A valine on one of the target's loops sat at the heart of this site, its small hydrophobic side chain surrounded by residues from both the framework and the binding loops of a nanobody. The target was an Arm DNA-binding domain-containing protein from Campylobacterales, possibly a single domain of it.

Target sequence: MARTIAPLTNIEIKSAKSKEKDYKLFDGGGLFILVVKSGGKRWRLKYRFNNKEKVLSIGTYPVLSLKDAREIRDNYKNLIAKGIDPIEQKK

Starting nanobody, numbered sequentially along the chain: QVQLVEYGGGSVQAGGYLRLSCVASGSTSDIYYVGWYRQAPGKERELVASIFSFGGIIYADSVKGRFTISRDNAKNTVYLQMNSLKPEDTAVYYCAALLPSNLDTAYWGQGTQVTVSS

Folding the sequences together gives this model.
């Protein structure tokens, strides 16, 4: 129980307000939304590749909904499982 | 800089079909994401379908099996084929794009009206 992060809800994301510092809201599986102090909400994916921890930019809320972000996370995790680093594909 | 223009809106009877186009101009075919959204009067804008440069496609549950999104990179155009149209599909349809150079900034088209009469 205490070691499991509850998945985000659409209401939590929509109602999240900017603070003095950037902060993160986590969905699980490496997916989080970065709430920027200037007011933006940005999807990010934390993952490991070749023993290195990396963070990938996915896109911006609300253009990408929670459902969209989860689909992208799952797609990128499939690439990682095949030995493809998602960051290199964006170059 | 990218400009998006939607084409193909119009009026049809229920059960009919329409094909929308989202034509991108400006800096090119490096678009990471194109999404089709719609907004009916008094409602929030909602995702209809989206396509990513890596090939992923997402549909709203309300349009699965009826709408198909596709991309023609040579024409910088993303299509939305809308079949089996219902009055509930009546809305202004917008496309939006994200570029790999700045995934935190979205570009929006002006919208095209779709009206489905019973």
């Amino acid at each position: 129980m205490a070691r499991t992060i509850a998945p985000l809800t659409n209401i939590e994301i929509k109602s999240a307000k900017s603070k003095e510092k950037d902060y993160k809201l986590f969905d699980g599986g490496g997916l989080f939304i970065l709430v920027v102090k200037s007011g933006g909400k940005r999807w990010r994916l934390k993952y490991r590749f070749n023993n290195k921890e990396k963070v990938l930019s996915i896109g911006t809320y609300p253009v990408l909904s929670l459902k969209d972000a989860r689909e992208i996370r799952d797609n990128y995790k499939n690439l990682i499982a095949k030995g493809i680093d998602p960051i290199e594909q964006k170059k | 800089q990218v400009q998006l223009v939607e084409y193909g809106g119009g009026s049809v009877q229920a059960g009919g079909y329409l094909r929308l186009s989202c034509v991108a101009s400006g800096s090119t075919s490096d678009i990471y994401y194109v999404g089709w959204y719609r907004q009916a009067p008094g409602k929030e804008r909602e995702l209809v379908a989206s396509i990513f440069s890596f090939g992923g496609i997402i549909y709203a549950d309300s349009v699965k099996g009826r709408f198909t999104i596709s991309r023609d990179n040579a024409k910088n155009t993303v299509y939305l084929q809308m079949n089996s149209l219902k009055p509930e599909d009546t809305a202004v349809y917008y496309c939006a794009a994200l570029l790999p150079s700045n995934l935190d900034t979205a570009y929006w088209g002006q919208g095209t009206q779709v009206t489905v009469s019973s």

All structures and outcomes here were computational predictions, plausible estimates rather than measured results.

The valine was the target's V63, contacted at the start by the binder's Y33, Y37, L98, A106 and W108. On one side, CDR2 lay along a target helix bearing K67, D68, E71, I72 and N75. On the other, CDR3 met strands bearing R42, R44 and S57 through T60. Each round made substitutions in the parent, the best design up to then, and was compared with it.

Round 1 changed Y to L at position 33 and S to Q at position 50, and the variant ranked lower. In CDR1, L33 touched the target's V63 and L64 as the tyrosine had. In CDR2, where serine had only grazed the target's D68, Q50 hydrogen-bonded to the backbone of V63. However, the binder's Y32 lost a backbone hydrogen bond to the target, and CDR2 lost packing against N75 and D68. The new bond apparently did not cover those losses.

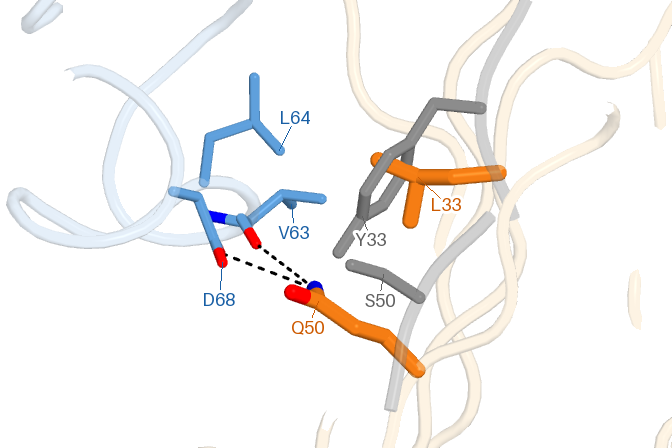
Y to L at position 33 and S to Q at position 50 near the target's V63, L64 and D68, with old side chains gray, new ones orange and target residues blue. Each close-up shows one of several predicted models, with close polar atoms joined by dashes; some don't hold up in repeat predictions, and the text doesn't count them.

Round 2 combined S to Y at position 50 with F to L at position 54, and ranked far lower. The parent's F54 had rested against the target's I72 and N75, but the variant could not be placed reliably, leaving no contacts to compare. A bulky ring in place of a small serine may have crowded the interface.

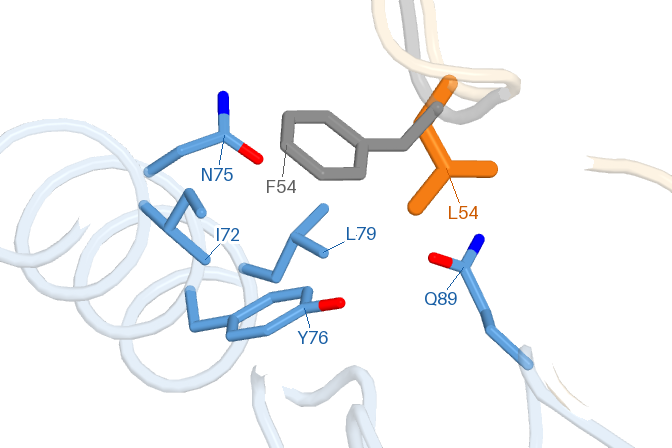
F to L at position 54, laid onto the parent's pose, near the target's I72, N75 and Y76.

In round 3, L to Y at position 103 was predicted to diminish binding. This CDR3 leucine had lain against the target's S57 and I58, with a backbone hydrogen bond to T60. Tyrosine kept S57 and a bond to T60 but let go of I58, and the pose shifted. CDR2 found some new packing, while the binder's E44 lost its salt bridge to the target's K14 and Y33 left V63. The ring seemed too large to sit on this strand without moving the nanobody.

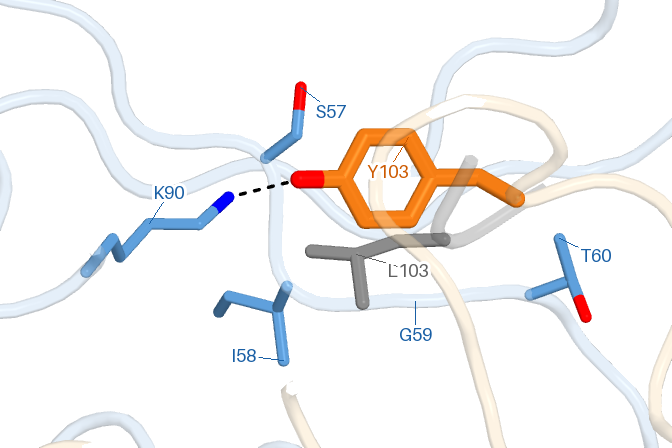
L to Y at position 103 beside the target's S57, I58, G59 and T60.

Round 4 paired S to Y at position 50 with F to M at position 54, and it ranked far below the parent. Again the model found no trustworthy pose. The tyrosine shared with round 2 was a natural suspect, although both variants had also given up the ring at position 54.

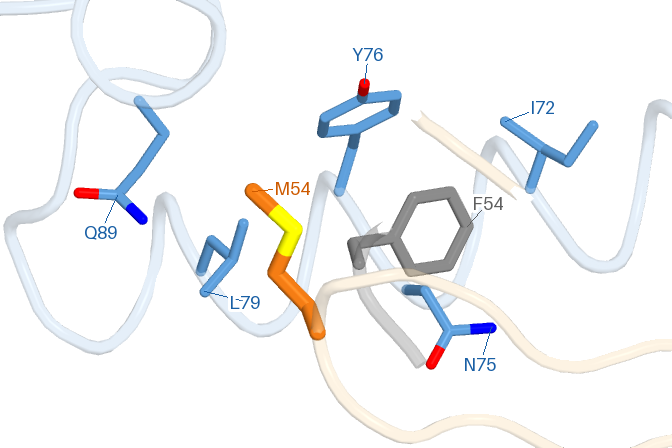
F to M at position 54 near the target's I72, N75 and Y76.

Round 5 changed I to N at position 58 and L to P at position 103, and was predicted to boost binding. The binder's I58 had pressed a hydrocarbon side chain against the target's acidic D68 and E71. Asparagine instead hydrogen-bonded to D68 and leaned on K67, plausibly a better match for a charged surface. Proline kept the packing against the target's S57 and I58 without the backbone bond to T60. The binder's Y32, Y33 and F52 gained contacts along the helix, while its Y59 and D61 lost their bonds to K67. Neither substitution could be credited alone, and both passed into the new parent.

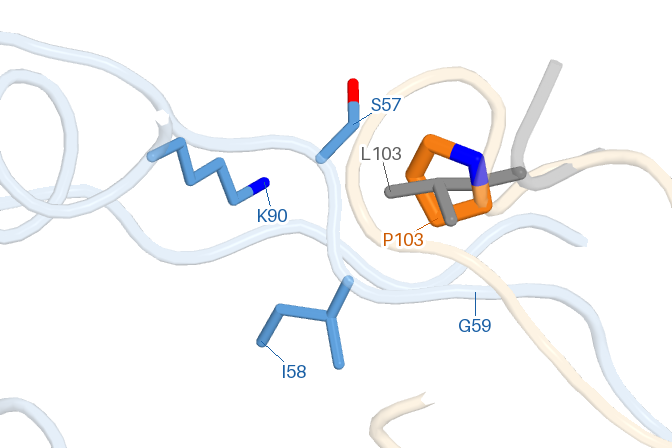
L to P at position 103 beside the target's S57, I58 and G59.

With G to D at position 56, the round 6 variant ranked lower. This CDR2 glycine had just brushed the target's E71. Aspartate put a negative charge next to that glutamate, and the binder's F54 came away from I72. Repulsion between like charges was the likely cause.

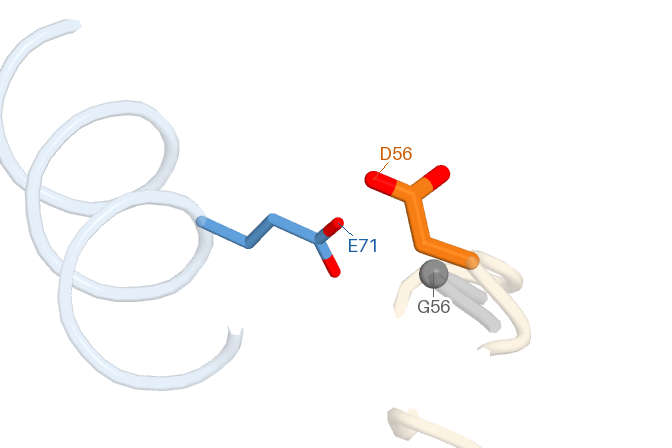
G to D at position 56 near the target's E71.

Round 7 tried A to L at position 106, which was predicted to diminish binding sharply. The CDR3 alanine had sat against the target's V63, and with leucine no dependable pose emerged. Since other binder residues already surrounded that valine, there was probably no room for a longer side chain, even a hydrophobic one.

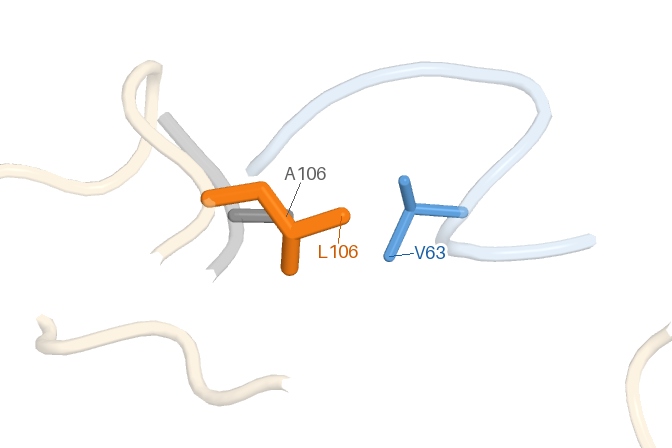
A to L at position 106 beside the target's V63.

Round 8 brought S to K at position 50 and F to Y at position 52, and ranked below the parent. By now the binder's S50 hydrogen-bonded to the target's D68, and lysine replaced that bond with salt bridges to D68 and E71. Y52 touched only I72, where phenylalanine had also reached both acids. The binder's Y33 lost its hold on D68 and Y32 left I72, though contacts were gained at the target's V63 and T60. Attractive charges apparently did not make up for disturbing the neighbors.

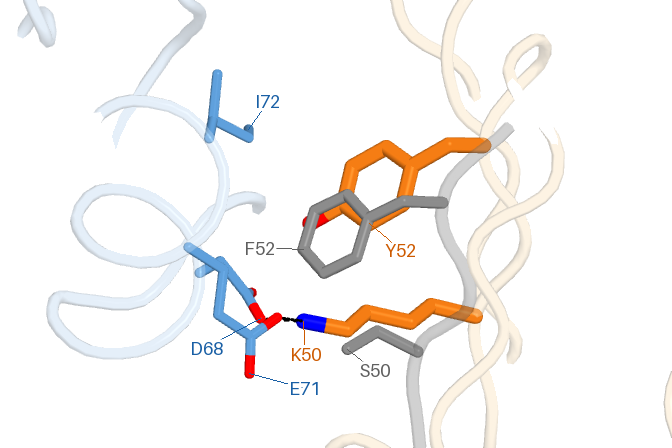
S to K at position 50 and F to Y at position 52 near the target's D68, E71 and I72.

In round 9, Y to F at position 33 and P to L at position 100 together ranked higher. The binder's Y33 had hydrogen-bonded to the target's D68 and the backbone of V63. Phenylalanine gave up those bonds but added V63 to its packing against L64 and D68. In CDR3, L100 lay against the target's K90, which proline had scarcely reached. The binder's F52 and W108 also closed onto L64 and V63, while D104 left T60. Better nonpolar contact at either position could have explained the gain, and both substitutions were carried forward.

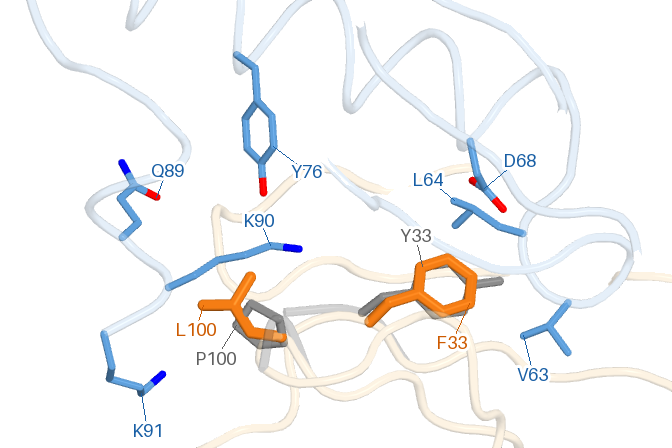
Y to F at position 33 and P to L at position 100, with the target's V63, L64, D68 and K90.

Round 10 made F to Y at position 33 and P to G at position 103, and the design ranked much lower. Tyrosine restored its hydrogen bonds, but the packing of the binder's residue 33 and W108 against V63, and of F52 against L64, disappeared. Glycine hardly met the target strand that proline had covered, although the binder's D104 gained a hydrogen bond to S57. Lost packing and a more flexible CDR3 may both have contributed.

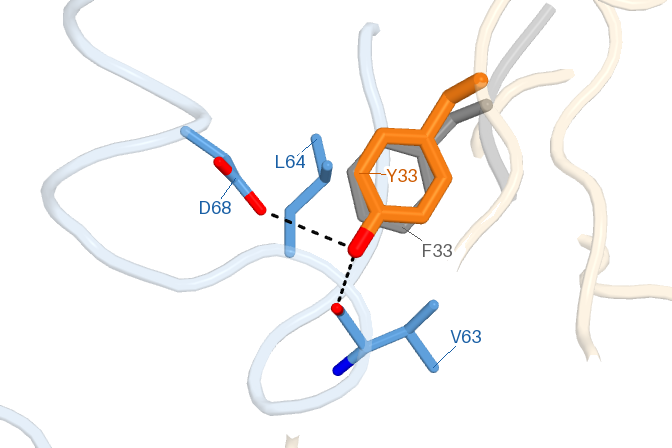
F to Y at position 33 beside the target's V63, L64 and D68.

Round 11, I to A at position 57, left the ranking about the same. Both side chains at this CDR2 position only skimmed the target's E71, so trimming probably removed little, although the binder's F52 lost touch with L64. The parent was kept.

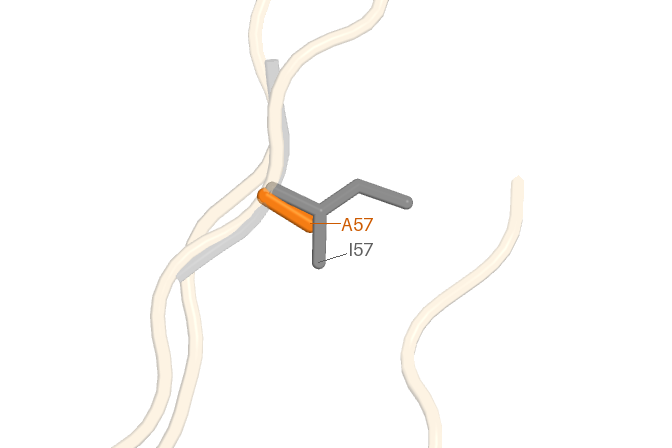
I to A at position 57, with no target residue close enough to be drawn.

In round 12, F to L at position 54 made little difference to predicted binding. The ring had covered the target's E71, I72 and N75, whereas leucine only grazed N75, and the binder's F52 again left L64. The contacts did not explain why this cost so little. The parent stayed, but the result strengthened the suspicion that Y50 had been the problem in round 2.

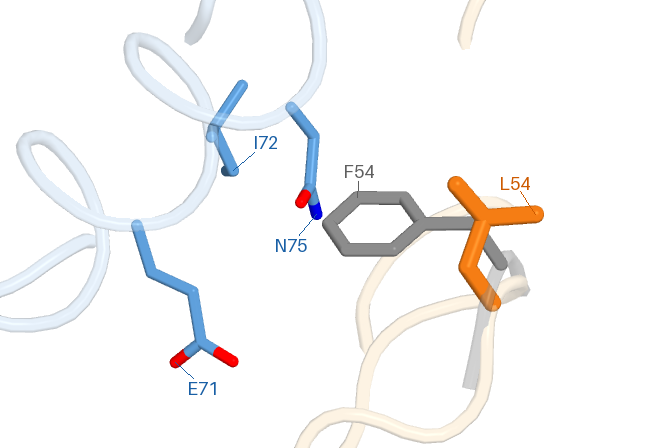
F to L at position 54 near the target's E71, I72 and N75.

Round 13 joined F to N at position 33 with G to V at position 56, and was predicted to diminish binding greatly. Of the target's V63, L64 and D68, the small, polar asparagine kept only L64. V56 reached the target's E71, but the binder's F52 and F54 both lost that residue, and F54 also lost I72. Thinner cover on the hydrophobic loop, crowding at the helix, or both could have been responsible.

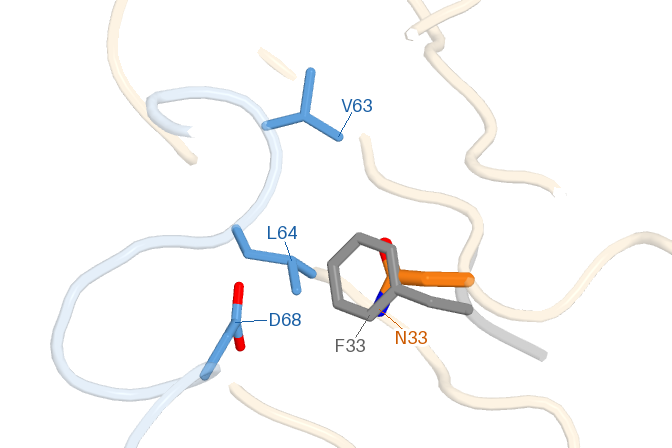
F to N at position 33 near the target's V63, L64 and D68.

Round 14 changed F to T at position 52 and ranked higher. The phenylalanine had spread across the target's L64, D68, E71 and I72, while threonine touched only I72. The binder's F54 traded its contact with E71 for one with Y76. A smaller, more polar residue may have suited the nearby acids and let F54 settle differently on the helix. T52 became part of the parent.

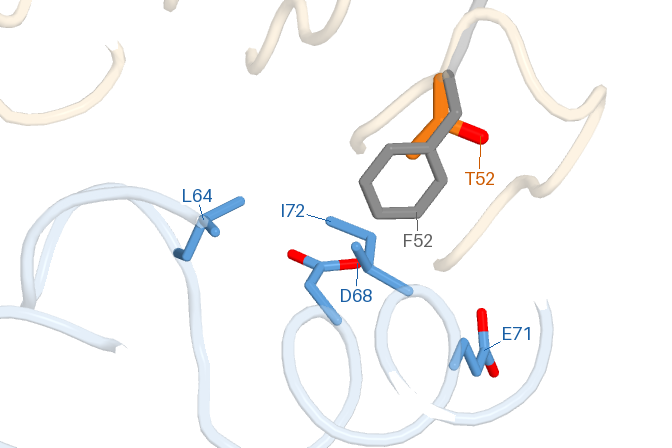
F to T at position 52 near the target's L64, D68, E71 and I72.

Round 15 combined F to W at position 33 with F to L at position 54, and ranked far lower. Tryptophan met the same target residues as phenylalanine, but the binder's W108 lost V63, even as D104 gained T60. L54 gave up Y76 and scarcely reached N75. The larger ring may have been too bulky, or F54 may have mattered more than in round 12, now that position 52 was small.

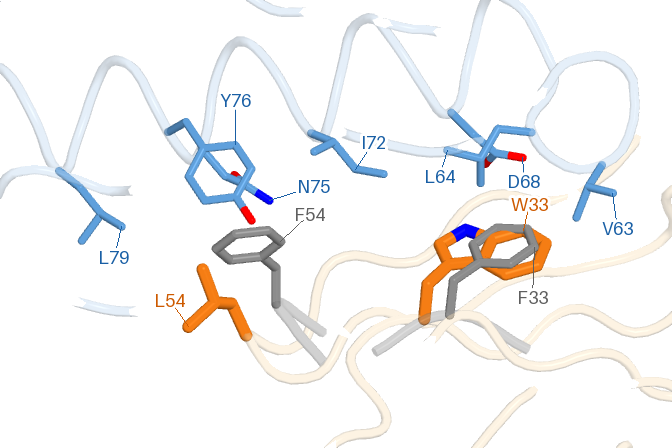
F to W at position 33 and F to L at position 54, with the target's V63, L64, D68, N75 and Y76.

In round 16, S to Q at position 50 was predicted to diminish binding. Glutamine preserved the hydrogen bond to the target's D68 and added one to the backbone of V63, but the binder's A106 lost contact with that valine. As in round 1, the extra bond did not bring a gain, perhaps because the longer side chain disturbed the surrounding fit.

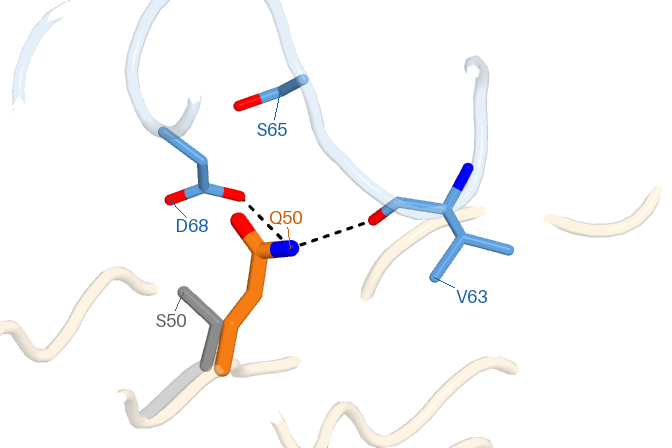
S to Q at position 50 near the target's V63, S65 and D68.

The best design was therefore the one from round 14, carrying F33, T52, N58, L100 and P103. It ranked far higher than the starting nanobody, and its interface was predicted with confidence.

Final design: QVQLVEYGGGSVQAGGYLRLSCVASGSTSDIYFVGWYRQAPGKERELVASITSFGGINYADSVKGRFTISRDNAKNTVYLQMNSLKPEDTAVYYCAALLLSNPDTAYWGQGTQVTVSS

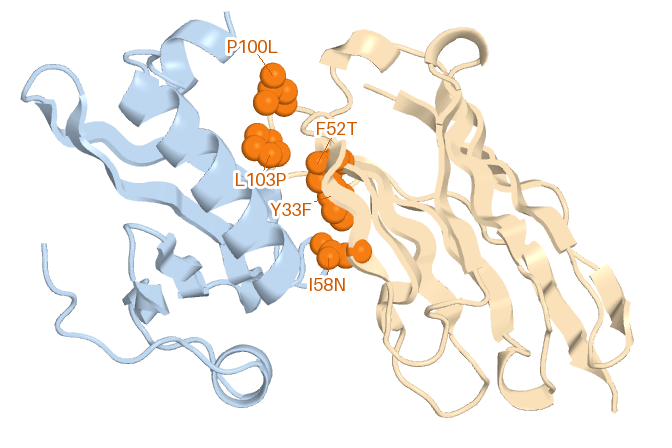
The whole final complex, with the target pale blue, the binder pale orange and the side chains that differ from the start as orange spheres.

For this target, the predictions favored a snug, mostly nonpolar cover over V63 and L64, supplied by the binder's F33, Y37, L98, A106 and W108. Position 106 did better small, and phenylalanine appeared to suit position 33, though it was never changed alone. Along the helix, they favored compact polar residues: S50 and N58 hydrogen-bonding to the target's D68, N58 also to E71, and T52 resting on I72, with the F54 ring farther along at N75 and Y76.

In CDR3, the favored design set P103 against the target's S57 and I58, and L100 against K90. It also retained contacts that were never tested directly: hydrogen bonds from the binder's Y32 and Y37 to the target backbone, and salt bridges from its D104 to R42 and R44 and from its E44 to K14. The predictions argued against enlarging positions 50 and 106, putting tyrosine at 103, and placing an acid near the target's E71. An added hydrogen bond or salt bridge tended not to help when it came at the cost of nearby packing.